A minibinder for the sheet face of an SRPBCC family protein

The surface this binder covers is mostly beta sheet, flanked by loops and a short helical stretch, with charged and polar side chains scattered among aromatic ones. It belongs to an SRPBCC family protein from Actinomycetes. Every structure here is computed, and every statement about binding is inferred from those models rather than measured.

The target sequence is: MAEFEREREMPAPAEQVFAVAADVDRLNRWLPGMITVHPAEPPGLDVDVHDPDGDREAPGVLGARRDQLRLEWGRRGSGDYTGWLQVSSAERGTSYATLHLSFHGDQPANHGGHPAEEVERRLGEALDQLAELVAAG

The 80-residue binder starts as: MIEALRALVDRYPDVVELIFSRRQARRYLRFNRDVLERVASRAGVVAYRSRGGYYLFVAEEDGVVHIFTTENPEALEALR

Here is the predicted structure of the unmutated complex.
Amino acid sequence: MAEFEREREMPAPAEQVFAVAADVDRLNRWLPGMITVHPAEPPGLDVDVHDPDGDREAPGVLGARRDQLRLEWGRRGSGDYTGWLQVSSAERGTSYATLHLSFHGDQPANHGGHPAEEVERRLGEALDQLAELVAAG
Amino acid sequence: MIEALRALVDRYPDVVELIFSRRQARRYLRFNRDVLERVASRAGVVAYRSRGGYYLFVAEEDGVVHIFTTENPEALEALR
């Protein structure tokens, strides 16, 4: 299992950051580029989960855990991929967002090299986009 | 028992399956201990109810911890 995790300070309180991150209309603007959200009936959201450096696509599910300030997603019907975002309070007026991706089994990211570097880059970019959305709003 | 939990994915569209190392699973459960209540245990599966109104089903297989989450309380009947 390979685990990738990045944290970034956000320029807003945790509840505001989570509200921006969990906004259905803005999920596709910040989520890592291997994740695409499609509208679905509550309580879950349908997502497409792509291999980080492959051409494979599999359906997945995204859930919001508002009592935890947390988003979670994975591939439907398999235990080979997990993503989550956790928001937590920091000093007055700020917060931290931690973004995590993990891969189980024989997947490109589990072998290091370019696929693993790509996952790291996508995590950083996703957090930067989230921070920009928070600042704009 | 994980196969029985994966059958929940077909029955309930909101089921999310998460995979964790043992360390990450302990971190998750410890971080959320104030909002999670253990409500059932059967055949290596432990079920929790959150204060937010969703359920977690935790099982370990081959050194990987699987957590299935859903807002549907009827999923508890899958454990009996």

Initially, the binder's first strand runs past target Glu72 and Thr82, its second helix meets target Glu5, Gln68 and Arg70, and its later strands reach target Arg65 and Asp67. Each candidate makes substitutions in the best design so far and is compared with it.

The first candidate changes phenylalanine 20 to asparagine and serine 50 to proline, and is predicted to bind far worse. Both original residues sit in strands, Phe20 grazing target Trp84 and Ser50 grazing target Asp67. The model cannot place this variant reliably, perhaps because asparagine removes hydrophobic bulk and proline disrupts a strand.

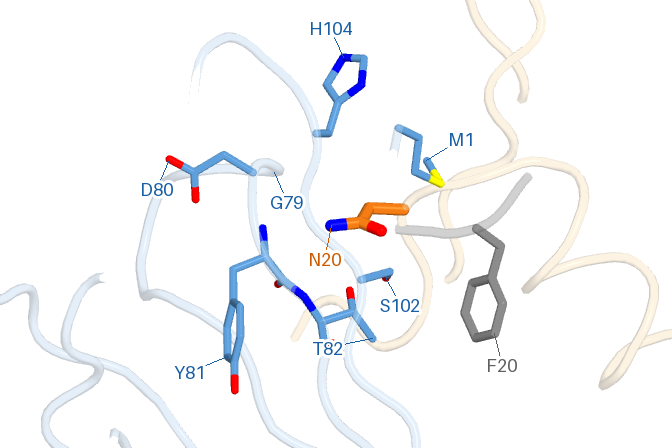
Phenylalanine 20 to asparagine, overlaid on the earlier pose near target Met1, Thr82 and His104, with the old side chain gray, the new one orange and target residues blue. The close-ups each come from a single predicted structure, whose polar contacts are dashed; the text follows the consensus of the predictions, so the two can differ.

Phenylalanine 20 to isoleucine with tyrosine 54 to glutamine leaves predicted binding about the same. Ile20 makes only glancing contact. On the fourth strand, Gln54 stays against target Arg65 but loses the tyrosine's hydrogen bonds to target Asp67 and Gln68, so those seem dispensable. The starting design stays.

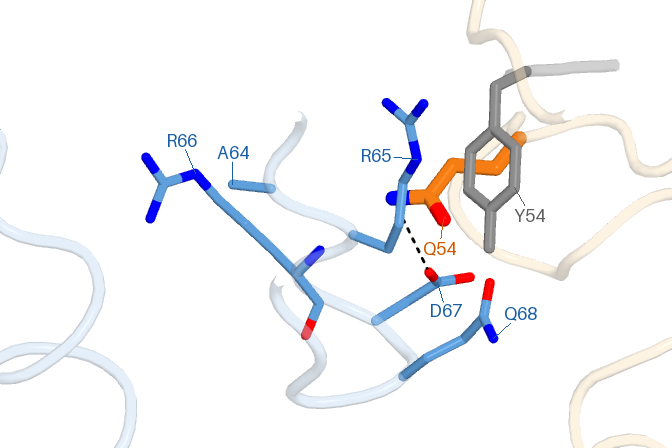
Tyrosine 54 to glutamine, beside target Arg65, Asp67 and Gln68.

With glutamate 17 to methionine and leucine 18 to methionine, the design is expected to be a stronger binder. Glu17 only skims a target loop, whereas Met17 settles against its Gly77 and Ser78, and Met18 keeps the leucine's contacts with target Glu72 and Thr82. A flexible, uncharged chain may suit that loop better than a carboxylate. Both substitutions are carried forward, with the credit unresolved.

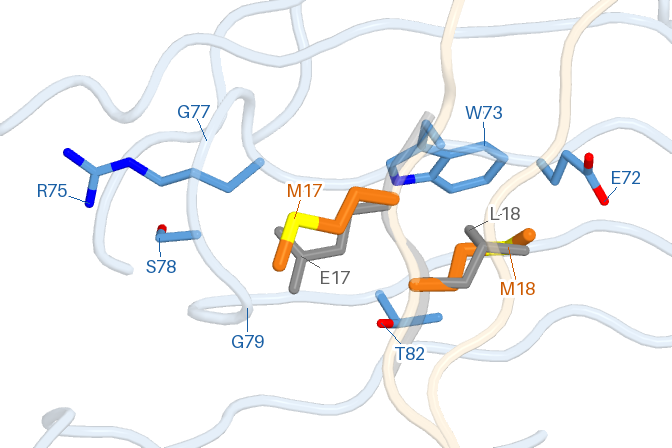
Glutamate 17 and leucine 18 to methionine, near target Glu72, Gly77, Ser78 and Thr82.

Changing phenylalanine 31 to leucine and valine 35 to leucine, both in the second helix, makes little predicted difference. Leu31 loses the ring's hold on target Gln86 and Ser88, while the longer Leu35 reaches target Asp67 and Gln68. Loss and gain may cancel, and the pair is not kept.

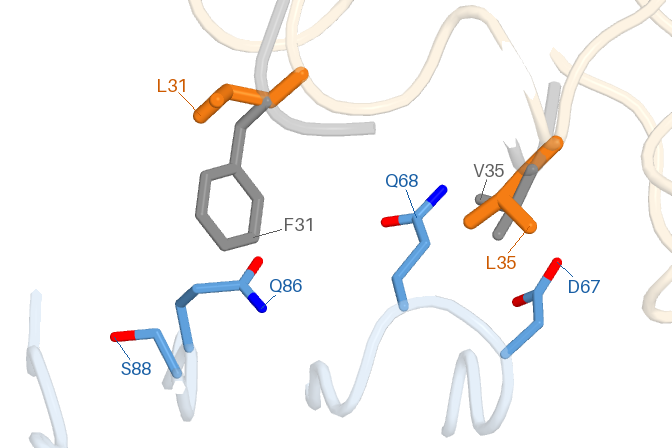
Phenylalanine 31 and valine 35 to leucine, with target Asp67, Gln68, Gln86 and Ser88.

Aspartate 14 to glutamate is also predicted to bind about as well, and is set aside. This loop residue keeps its charge but loosens its contact with target Pro43, suggesting that the contact matters little.

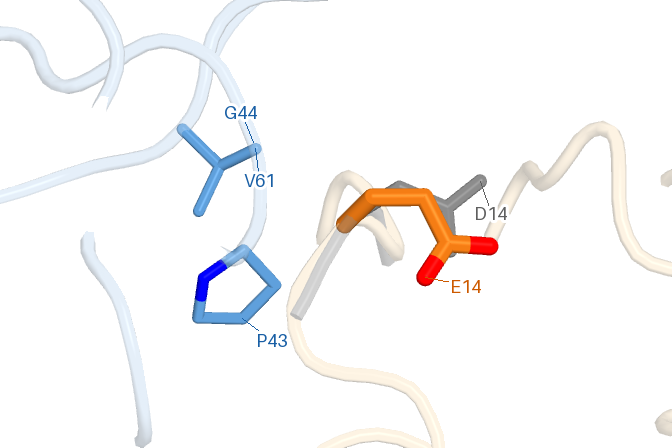
Aspartate 14 to glutamate, near target Pro43, Gly44 and Val61.

Methionine 18 to alanine with serine 21 to aspartate gives a much weaker predicted binder, with no dependable docking. Alanine is probably too short to cover target Glu72 and Thr82, and aspartate puts a negative charge where the loop serine hydrogen-bonds to target Glu3. Either could be responsible.

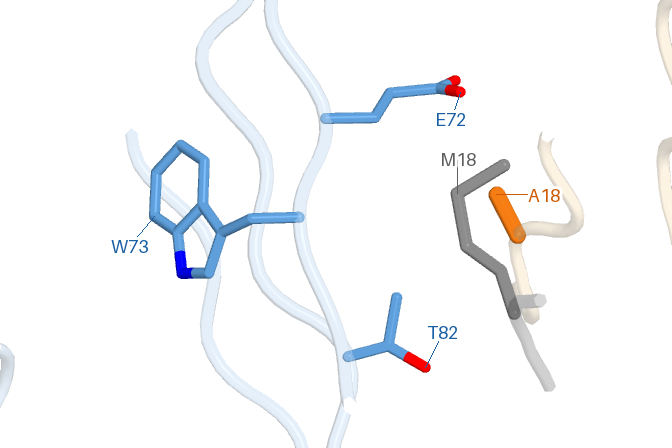
Methionine 18 to alanine, facing target Glu72, Trp73 and Thr82.

Valine 35 to leucine, now paired with serine 50 to aspartate, is predicted to bind better. Leu35 rests against target Gln68, and Asp50 exchanges the serine's hydrogen bond to target Asp67 for one to Gln68. Binder Gln24 also gains a bond to target His100. These gains apparently outweigh the like charges of Asp50 and target Asp67. This becomes the best design so far.

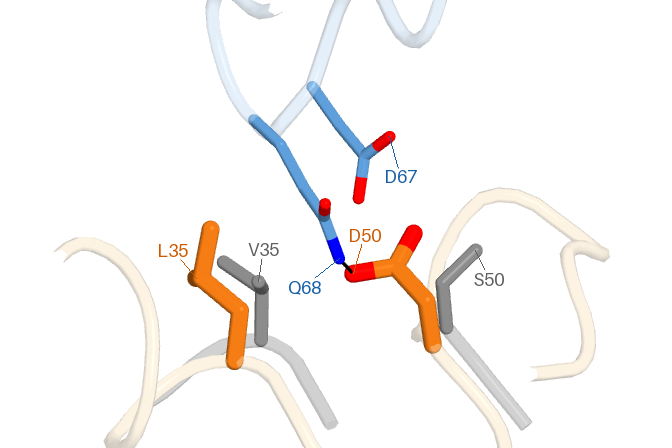
Serine 50 to aspartate and valine 35 to leucine, beside target Asp67 and Gln68.

The next candidate, valine 9 to leucine with phenylalanine 31 to valine, is expected to bind worse. In the first helix, Leu9 loses the valine's contact with target Arg76. Phe31 by now spans target Trp84, Gln86 and Thr98, and the small valine reaches only Gln86.

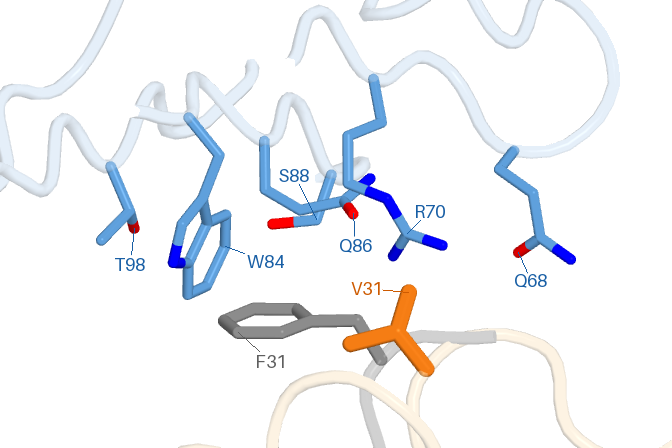
Phenylalanine 31 to valine, near target Trp84, Gln86 and Thr98.

Predicted binding falls sharply with isoleucine 19 to tyrosine and phenylalanine 31 to threonine. Tyr19 still lies against target Gly79 and His104, but the backbone hydrogen bonds to target Thr82 and His104 disappear, perhaps because the ring displaces the strand. Thr31 makes no lasting contact.

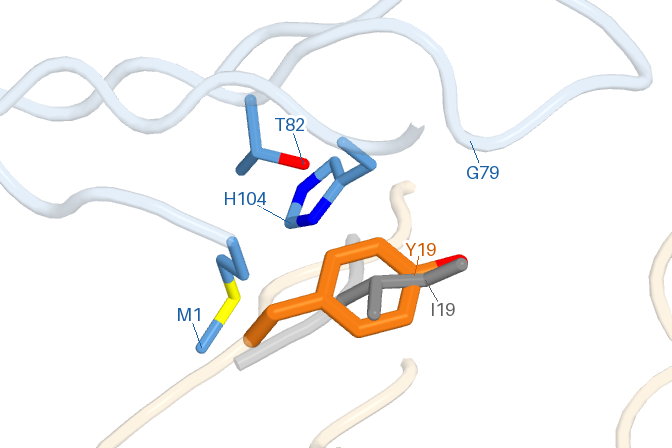
Isoleucine 19 to tyrosine, among target Met1, Gly79, Thr82 and His104.

Methionine 17 to glutamate and aspartate 50 to serine, both reversions, yield a weaker predicted binder. Glu17 again merely brushes the target's Gly77 loop, and Ser50 returns from target Gln68 to Asp67. This supports the earlier choices without separating them.

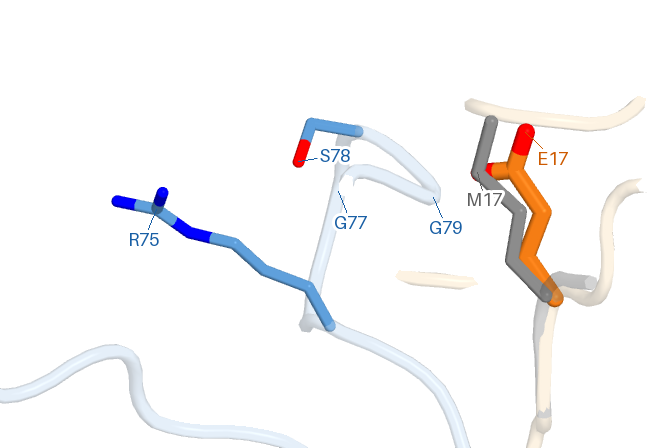
Methionine 17 to glutamate, along target Arg75, Gly77, Ser78 and Gly79.

Valine 15 to threonine with phenylalanine 31 to valine is predicted to bind worse. Loop position 15 hardly meets target Val61 either way, while Val31 again gives up target Trp84 and Thr98. The lost ring is the likelier cause, though it is never tested alone.

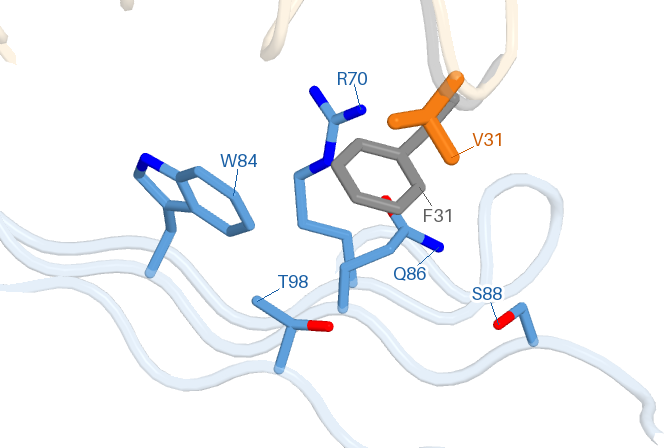
Phenylalanine 31 to valine, with target Arg70, Trp84, Gln86 and Thr98.

Glutamine 24 to isoleucine and asparagine 32 to glutamine, both in the second helix, make for a weaker expected binder. Ile24 still touches target Glu3 and His100 but cannot reproduce the amide's hydrogen bonds to Glu5 and His100. The longer Gln32 loses the bonds to target Gln86 and the Gln68 backbone.

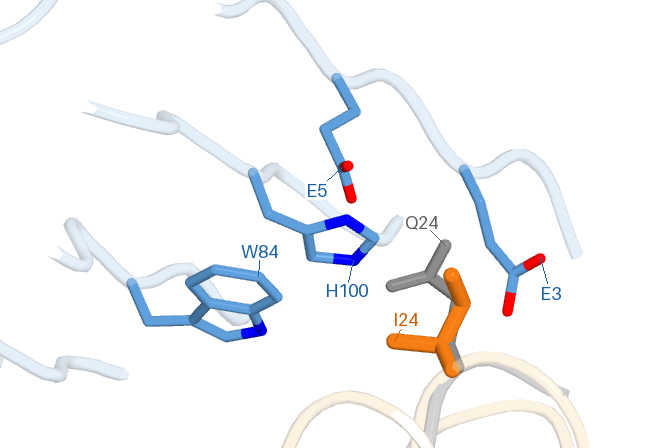
Glutamine 24 to isoleucine, near target Glu3, Glu5 and His100.

Tyrosine 54 to leucine, on its own, is predicted to bind better and is carried forward. Leucine keeps the contact with target Arg65, whose long aliphatic stem can suit a hydrophobic neighbor, and drops the one with target Gln68. No new contact appears, so the contacts do not explain the gain.

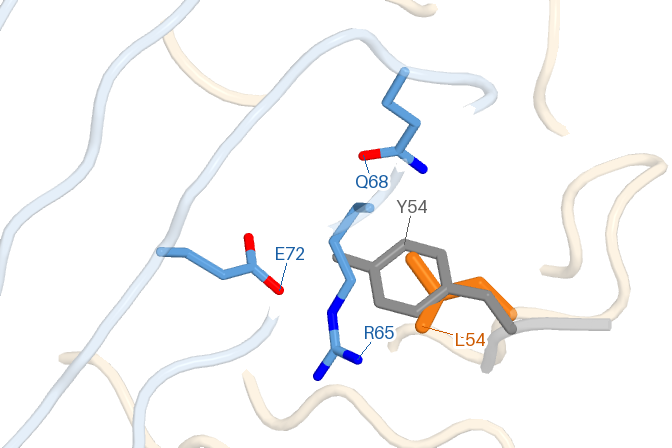
Tyrosine 54 to leucine, beside target Arg65, Gln68 and Glu72.

Serine 21 to tyrosine with tyrosine 28 to leucine is expected to bind far worse. Tyr21 leans on target Met1 and abandons the hydrogen bonds to target Glu3. In the second helix, Leu28 retains contact with target Arg70 and Trp84 but has no hydroxyl for Glu72, and the backbone bond to Arg70 also goes.

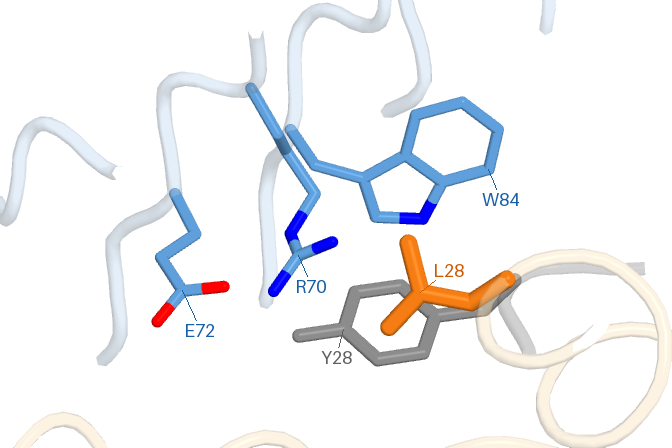
Tyrosine 28 to leucine, against target Arg70, Glu72 and Trp84.

Methionine 18 to leucine with asparagine 32 to glutamine is predicted to bind worse. Leu18 touches target Glu72 and Thr82 as methionine does, while Gln32 trades its links to target Gln68 and Gln86 for a hydrogen bond to Arg70. Suspicion falls on the longer amide, though neither substitution is isolated.

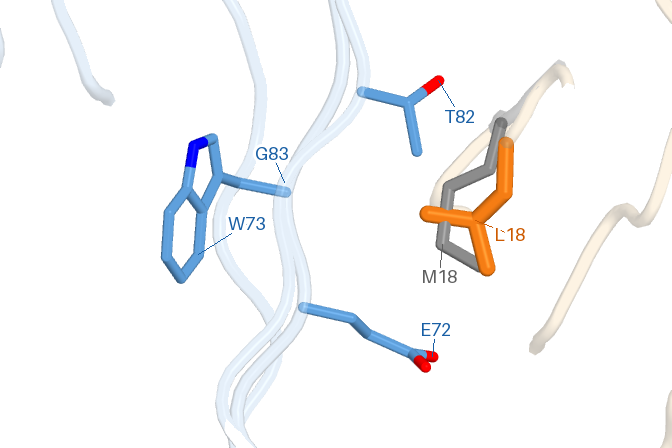
Methionine 18 to leucine, near target Glu72, Trp73 and Thr82.

Proline 13 to methionine and leucine 56 to arginine produce a far weaker predicted binder that cannot be docked with confidence. Pro13, in a loop near target Pro43, and Leu56, in the fourth strand near target Gln68, make only faint contact. They may instead support the binder's own fold.

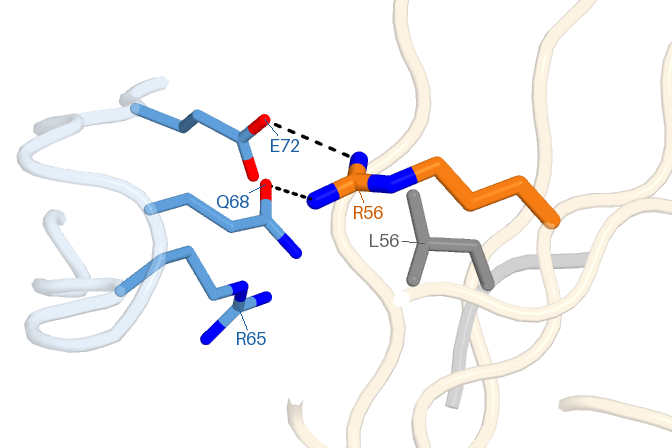
Leucine 56 to arginine, near target Arg65, Gln68 and Glu72.

The best design overall carries Met17, Met18, Leu35, Asp50 and Leu54. It is predicted to bind far better than the start, with a confidently modelled interface.

Its sequence is: MIEALRALVDRYPDVVMMIFSRRQARRYLRFNRDLLERVASRAGVVAYRDRGGLYLFVAEEDGVVHIFTTENPEALEALR

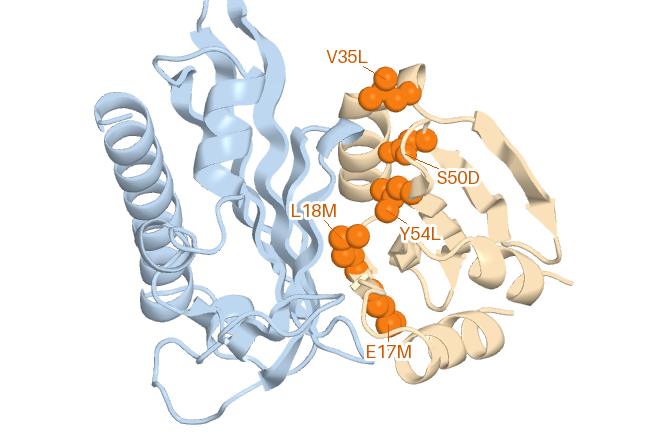
The final complex, with the target pale blue, the binder pale orange and the side chains that differ from the start as orange spheres.

The predictions favor a hydrophobic first strand in the binder: Met17 against target Gly77 and Ser78, Met18 over target Glu72 and Thr82, Ile19 with its backbone bonded to target Thr82 and His104, and Phe20 against target Trp84. Along the second helix they favor aromatics, with Tyr28 at target Arg70 and Glu72 and Phe31 across target Trp84, Gln86 and Thr98. The polar surface prefers well-fitted partners: binder Ser21 for target Glu3, Gln24 for His100, Arg27 for Glu5, and Asn32 and Asp50 for Gln68. Beside target Arg65, leucine at binder position 54 is favored over tyrosine, the only gain traced to a single substitution.

The warnings are less certain because they come from paired substitutions. In the binder, the predictions disfavor small residues at 18 and 31, tyrosine at 19, acid or bulk at 21, a longer amide at 32, asparagine at 20, proline at 50, and disturbing Pro13 and Leu56 together.